Tuning an antibody against a bacterial NTF2-like protein

The target is a nuclear transport factor 2 family protein from bacteria: MQPEEIRAIIKQAGDAWVKEDAEAFASLFGQEGEFIVPGNRWVGRDTIRDVAEGFFKSYSNIKVEIKQIIIEGDRAAVEWYWEDREDATNRLNRADDAIVIEFKNDQIVRFREYIDTQTWGG

The starting antibody Fv, numbered sequentially along each chain, is: VH: QVQLVQSGAEVKKPGASVKVSCKASGYTFTDYQIHWVRQAPGQRLEWMGWIDFDTGETRYSQKFQDRVTITRDTSTTTAYMELSSLRSEDTAVYYCALFNSSSSLNGLDIWGQGTMVTVSS VL: DIVMTQSPDSLAVSLGERATINCKSSQSLLGGKYGKNNLAWYQQKPGQPPNLLIYWASNRASGVPDRFSGSGSGTDFTLTISSLQAEDVAVYYCHQLSFLPSTFGGGTKVEIK

Structure prediction before any mutation:
Amino acid sequence: MQPEEIRAIIKQAGDAWVKEDAEAFASLFGQEGEFIVPGNRWVGRDTIRDVAEGFFKSYSNIKVEIKQIIIEGDRAAVEWYWEDREDATNRLNRADDAIVIEFKNDQIVRFREYIDTQTWGG
Amino acid sequence: QVQLVQSGAEVKKPGASVKVSCKASGYTFTDYQIHWVRQAPGQRLEWMGWIDFDTGETRYSQKFQDRVTITRDTSTTTAYMELSSLRSEDTAVYYCALFNSSSSLNGLDIWGQGTMVTVSS
Amino acid sequence: DIVMTQSPDSLAVSLGERATINCKSSQSLLGGKYGKNNLAWYQQKPGQPPNLLIYWASNRASGVPDRFSGSGSGTDFTLTISSLQAEDVAVYYCHQLSFLPSTFGGGTKVEIK
């Protein structure tokens, strides 16, 4: 993939979270794509859509600020700032995330988040 | 050593209102929410709403939304819950509880002693 | 509203034996991106307010004895008291904090057999 195409997909991923658009996020993945966060792994576009929809039922006011994108071939590393609100408790969560992304056939096959939990409950 | 001290027991007639106070002591200025939870005799705990003590923002359970008002006075570090149009089924112990959004703990870790409100004709 | 269902309603356990309390939510409590279940457990003794035991399904609150542990994920959660002591006689409640309104289970009364 061209670097500009990779950057566009990464921006679309961030935008999908900000817009609370679970379909937009899931559609970036291949049919058997992996979404990984600390302690959890989800496989498949439909599962990833359901996970994002579940998140939006409990969290709001999402902000994403992309800090850096490092691209090597069909892989990328992303640093972004994340902010959300827990609806039930009004807890404001902030995190610095590192994300390693692997691409195939212009789709995400692996999206692995490393989440800094220093400001997030622990 | 944060403590929540609630006002004393109340006896009310149907149709009246009650206002329960919840004073925080030992509190340092951090992000706290005060939650109000009631428990009718022999029943489960029931969440009523919260107030963000710093901003004054509130959220209410839809069940109570038309009858409950939660407020705070920052100068006395006191939260209030007022329940109007009282019915006999509102007879319960009313608790305030603190949620500290600045800590890693994700639960109601500090509770007031409870205020018994009895609604009878 | 999310329905929290506890089982059993009451439980009699001999001193020093294991007590197991189950809690089921009508909807998954797994916090998507964060991978944590927003579920708490409380102990309530007669005439007292609830006391927080467990948060995030498995984390013990400060000062809670090691015999209390929480486990589970998604919709199914368990509170375990590994060796019941006399002071553990109480009602135990699960509490979901993922959705508004937050909701409690019906309680499980634990007694000495």

Nothing here was measured; every structure and every effect on binding is a model's prediction.

1. True or false: VH S101D + VL W56S is predicted to bind less tightly than the starting design. False; computed binding is roughly equal, so the start remains the incumbent. In CDR-H3, VH S101 rests against target R91 and hydrogen-bonds to it through its own backbone. Aspartate might seem a natural partner for arginine, yet it only grazes R91 and forms no salt bridge. VL W56, in CDR-L2, merely brushes target E86 and G121, which may explain why trading it for a serine with no lasting contact is tolerated.

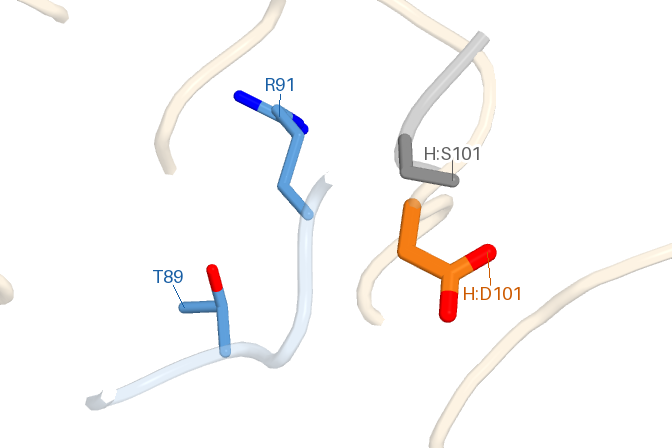
VH S101D beside target T89 and R91, with the old side chain gray, the new one orange and target residues blue. Here and below, any dashes link polar atoms that lie close in one sampled model; some don't hold up in repeat predictions, and the text doesn't count them.

2. VH F99Q + VH S101W: keep or toss? Toss; predicted binding is far worse. Before the change, VH F99 lies against target T89 and R91, with VH S101 also on R91. Afterward the model cannot settle on a reliable pose, so there are no new contacts to interpret. Losing a hydrophobic ring could hurt, as could forcing a bulky one into CDR-H3, but this pair cannot separate the two.

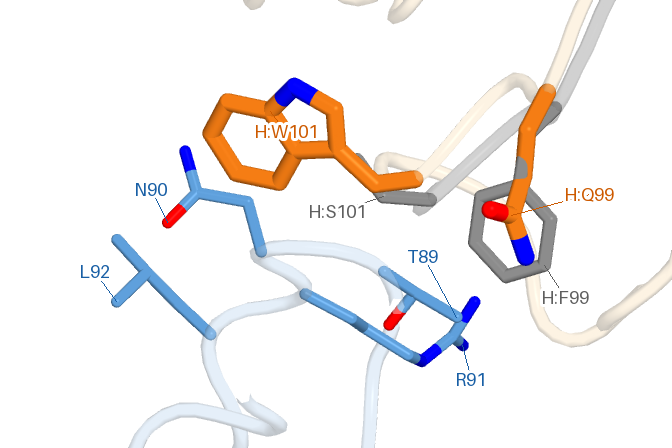
VH S101W and VH F99Q with target T89, N90, R91 and L92.

3. Does VH S101Y + VL S98P sort as a stronger binder, a weaker binder or no change? No real change is predicted, and the incumbent stays. The tyrosine lies against target N90 and R91, but the backbone hydrogen bond to R91 goes, as does the bond from VH N106. In CDR-L3, the proline gives up serine's backbone bond to target S58 and touches target E86 instead. Added packing may be offsetting lost hydrogen bonds. Evidently VH 101 can hold an aromatic ring, at least in this company.

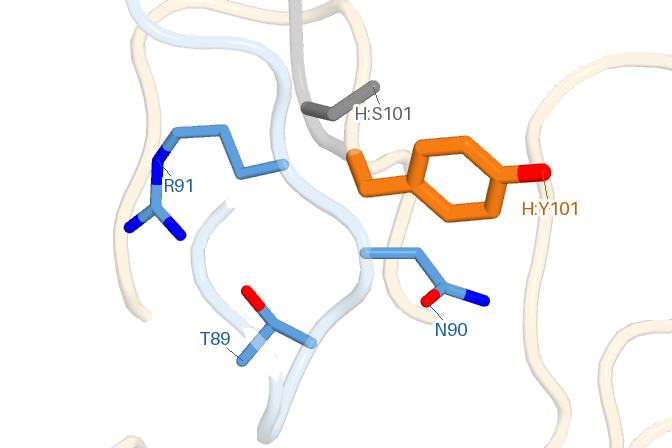
VH S101Y with target T89, N90 and R91.

4. Assume VL G35Q is introduced. Is binding predicted to drop? No, it is predicted to rise, and this variant becomes the incumbent. The glycine in CDR-L1 offers only a backbone hydrogen bond to target N40, whereas glutamine has a side chain to lay against target G39. Farther off, VH W50 gains a hydrogen bond to the backbone of target D87 and VH R59 forms a salt bridge with that residue, while VL K33 loses its bridge to target D97. This lone mutation earns the credit, though the benefit may come partly from resettling the wider interface.

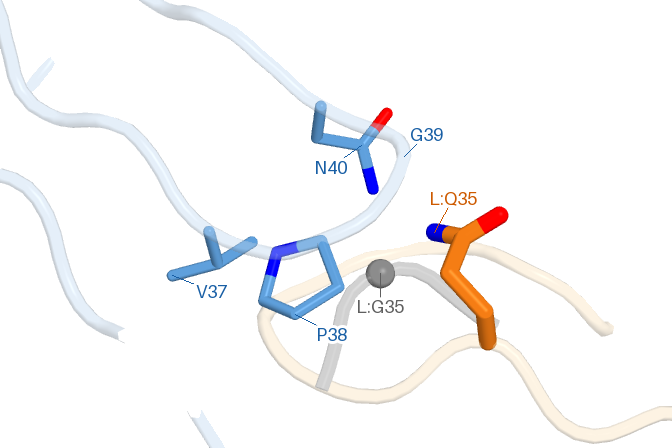
VL G35Q with target V37, P38, G39 and N40.

5. Would you expect VL Y34Q + VL S98M to keep, gain or lose binding? It is predicted to gain, and both mutations join the incumbent. VL Y34 sits among target F55, Y59, D84 and W120 and hydrogen-bonds to target W82 and D84; the glutamine just leans on target T117. At VL 98, methionine turns a glancing contact with target S58 into real packing. The pose also shifts, bringing VL K33 against target A95. The contacts do not readily explain why surrendering so well-connected a tyrosine pays off.

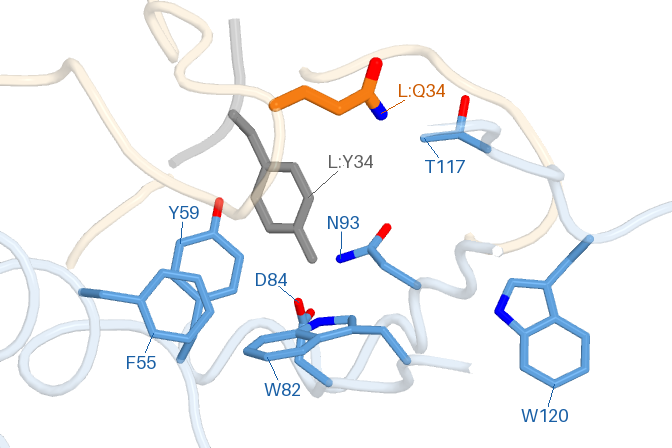
VL Y34Q with target F55, Y59, W82, D84, N93, T117 and W120.

6. True or false: VL G32A + VL F99Y is predicted to bind less tightly than the incumbent. True, and the pair is dropped. VL F99 rests on target S58, while the tyrosine only skims target G54, S58 and A88, its hydroxyl finding no steady partner. Position 32 of VL trades faint contacts with target F55 and Y59 for equally faint ones around target N40. The pose moves again, and VL K33 leaves target A95. Even an added methyl or hydroxyl may be enough to disturb how these loops sit.

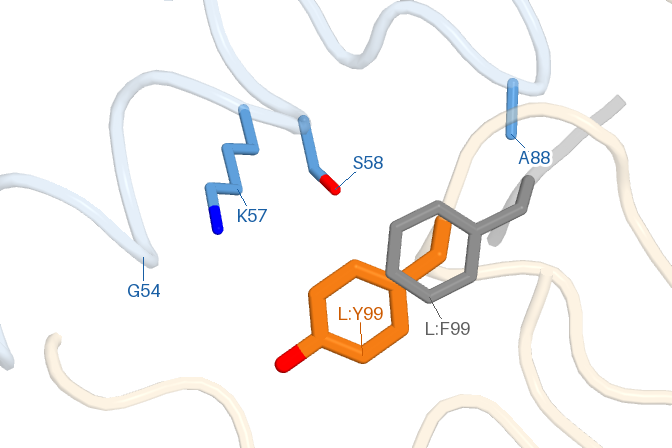
VL F99Y with target G54, K57, S58 and A88.

7. Is VH Q33S + VH S102T one to keep or to toss? Keep; computed binding improves, making this the new incumbent. In CDR-H1, glutamine's hydrogen bond to the backbone of target T89 gives way to one from serine to target N90. In CDR-H3, VH S102 hardly reaches target G121, but threonine nestles against target L92 and W120, a nonpolar patch that plausibly suits its extra methyl. Nearby, VH D52 bonds to target N90 and VH E57 forms a salt bridge with target R85. Either mutation, or both, could be responsible.

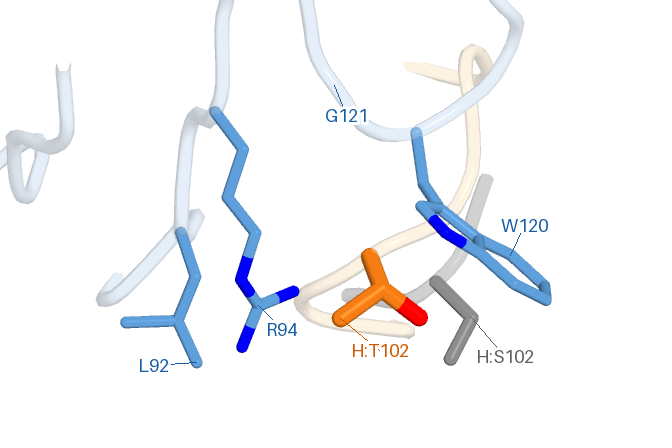
VH S102T with target L92, R94, W120 and G121.

8. Which bin takes VH W50D + VH D52N: stronger, weaker or unchanged? Much weaker, by prediction, so the incumbent stands. VH W50, in CDR-H2, spreads across target R85, T89 and N90 and hydrogen-bonds to the backbone of target D87 and A88. A short, charged aspartate cannot cover that loop and scarcely reaches A88. Asparagine at VH 52 also lets go of the hydrogen bond to target N90. The missing tryptophan looks like the larger loss, although it is not tested alone.

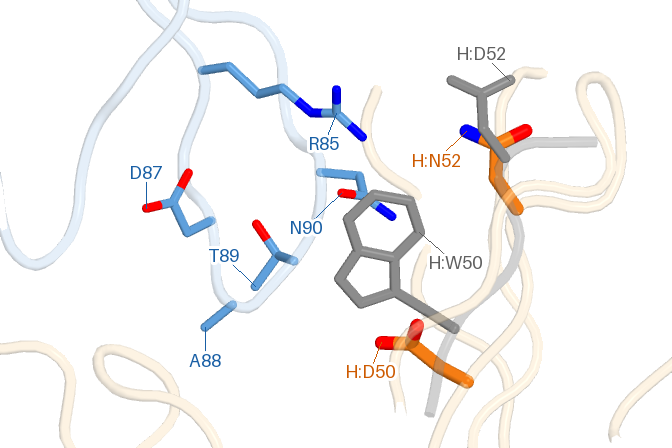
VH W50D and VH D52N with target R85, D87, A88, T89 and N90.

9. Suppose VH L105E + VL L100F goes in. Is binding predicted to fall? Yes, and neither mutation is kept. VH L105 just brushes target R91, and glutamate makes no lasting target contact, so an acid again fails to pair with that arginine. VL L100 rests on target A88, and phenylalanine extends this to target D87. VH E57 loses its salt bridge to target R85, but VH D31 picks one up. These contacts give no clear reason for the decline.

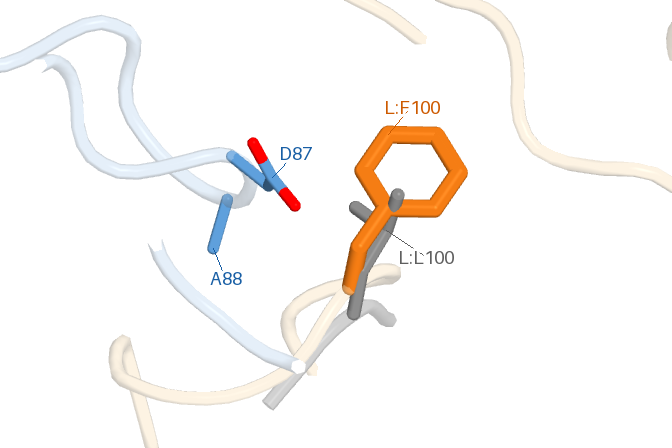
VL L100F with target D87 and A88.

10. Is VH W50S + VH F99Q expected to hold, gain or lose binding? It is expected to lose a great deal, and is discarded. Serine at VH 50 keeps none of tryptophan's hold on the target loop. Glutamine at VH 99 still touches target T89 but no longer R91. New hydrogen bonds from VH R59 to target D87 and N90 do not rescue the design. Each mutation echoes an earlier heavy loss, suggesting that this loop wants substantial hydrophobic surface against it.

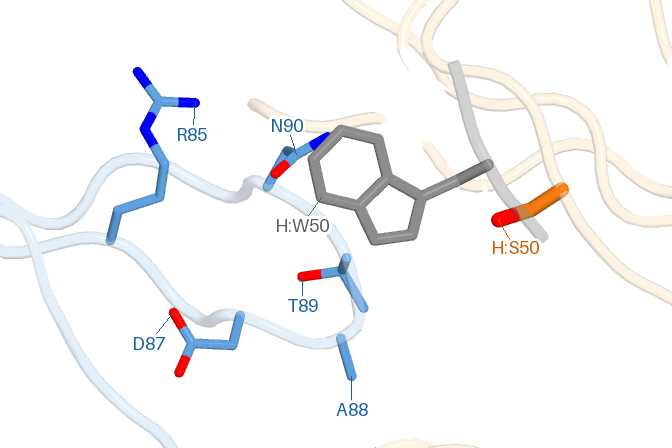
VH W50S with target R85, D87, A88, T89 and N90.

11. True or false: VH F99I + VL K36R binds less tightly than the incumbent in the model. False; it is predicted to bind more tightly and takes over. Like glutamine, isoleucine at VH 99 keeps target T89 and loses R91, but it stays hydrophobic, so that property may matter more than the ring. VL K36 has no steady partner, while arginine hydrogen-bonds to target N93, despite approaching the like charge of target R91. VL Q34 also bonds to N93, the VH T102 backbone bonds to target R94, and VH S104 meets target G121. The gain belongs to the pair.

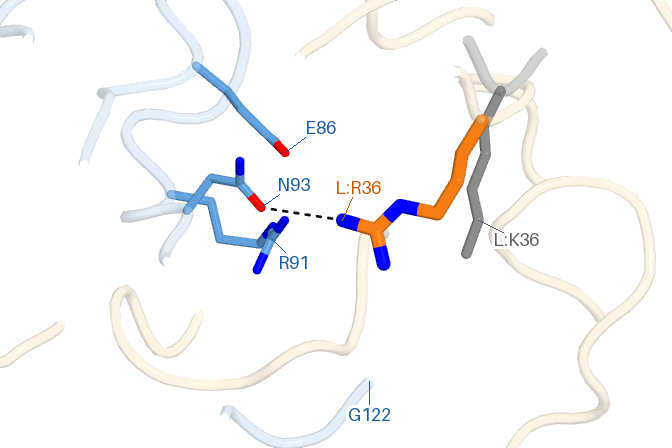
VL K36R with target E86, R91, N93 and G122.

12. Keep or toss VH S33H + VL Q34T? Toss; predicted binding falls sharply. VH S33, by now bonded to the backbone of target T89, becomes a histidine that presses on target N90 and hydrogen-bonds to it. Threonine at VL 34 abandons target N93 for W120. CDR-H3 loses its links to target R94 and G121, and VL Q35 comes off target V37. Histidine looks well connected, but its bulk may crowd the target loop; the contacts alone do not settle the cause.

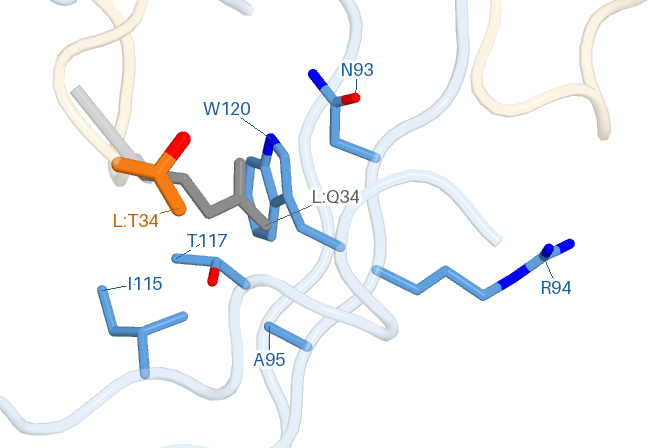
VL Q34T with target N93, R94, A95, I115, T117 and W120.

13. Stronger, weaker or no change: where does VL K33R + VL Q34V belong? Under no change, as computed, so the incumbent is retained. VL K33 lies along target W82, A95 and I115 and forms salt bridges with target D97 and E113. Arginine preserves those bridges and swaps A95 for target F55. Valine drops the bond to target N93 and leans on I115. The same links to target R94, G121 and V37 vanish as in round 12, here without evident cost, which casts suspicion on that round's histidine without proving it responsible.

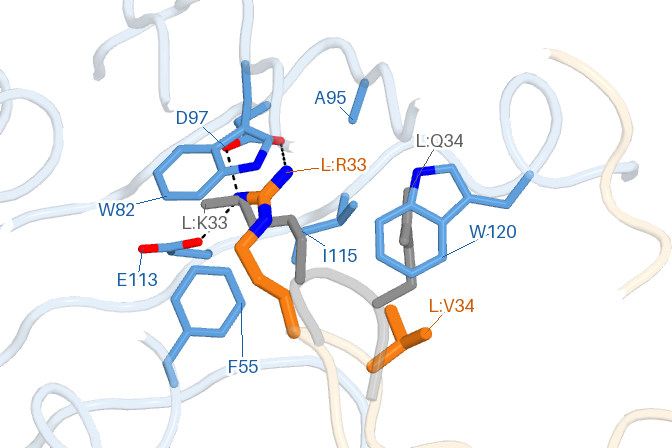
VL K33R and VL Q34V with target F55, W82, A95, D97, E113, I115 and W120.

14. If VL Q35S + VL L100F is introduced, is binding predicted to drop? Yes, so the incumbent stays. VL Q35 rests on target V37 and hydrogen-bonds to target N40, whereas the shorter serine only grazes target P38 and N40. Phenylalanine at VL 100 loosens leucine's contact with target D87 and A88, and VL Q34 loses target N93. The result fits round 4 in suggesting that glutamine's reach is useful, but L100F also features in the decline of round 9 and may share the blame.

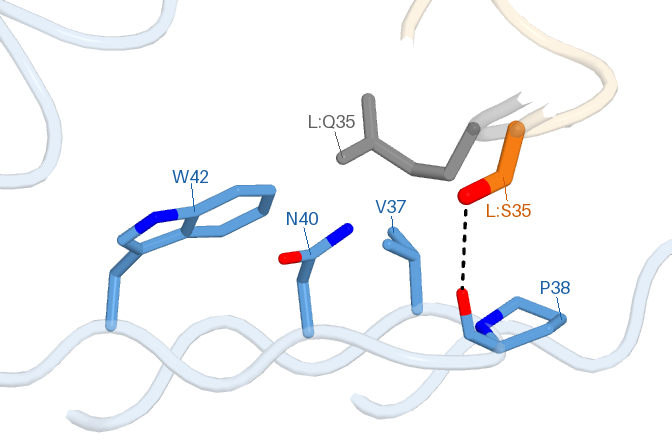
VL Q35S with target V37, P38, N40 and W42.

The best design overall comes from round 11. It carries VH Q33S + S102T + F99I and VL G35Q + Y34Q + S98M + K36R, has a confidently modelled interface, and is predicted to bind far better than the start.

Its sequence is: VH: QVQLVQSGAEVKKPGASVKVSCKASGYTFTDYSIHWVRQAPGQRLEWMGWIDFDTGETRYSQKFQDRVTITRDTSTTTAYMELSSLRSEDTAVYYCALINSTSSLNGLDIWGQGTMVTVSS VL: DIVMTQSPDSLAVSLGERATINCKSSQSLLGGKQQRNNLAWYQQKPGQPPNLLIYWASNRASGVPDRFSGSGSGTDFTLTISSLQAEDVAVYYCHQLMFLPSTFGGGTKVEIK

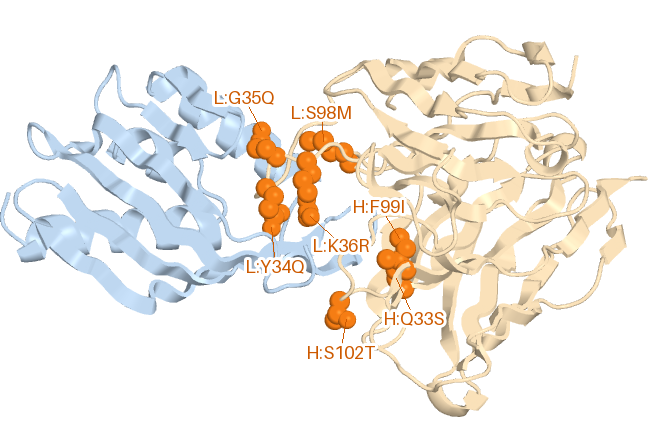
The whole final complex, with the target pale blue, the antibody pale orange and side chains that differ from the start as orange spheres.

What does this target want from a binder? Along its R85 to N90 stretch, the predictions favor tryptophan at VH 50, a hydrophobic residue at VH 99 and leucine at VL 100, with a small serine at VH 33, aspartate at VH 52 and glutamate at VH 57 supplying polar contacts. CDR-H3 holds target R91, L92 and R94 largely through its backbone, with threonine favored at VH 102.

On the VL side, they favor a long, positive side chain at 33 that lies along target W82 and I115 and reaches D97 and E113. Glutamine at VL 35 suits target V37 and N40, and is the only mutation tested alone. Arginine at VL 36 and glutamine at VL 34 meet target N93, though valine at 34 is tolerated alongside VL R33, and methionine at VL 98 sits by target S58.

With the caution that these all come from paired mutations, the predictions disfavor small polar residues at VH 50, glutamine at VH 99, histidine at VH 33, serine at VL 35 and phenylalanine at VL 100. They also show no reward for placing acids in CDR-H3 near target R91.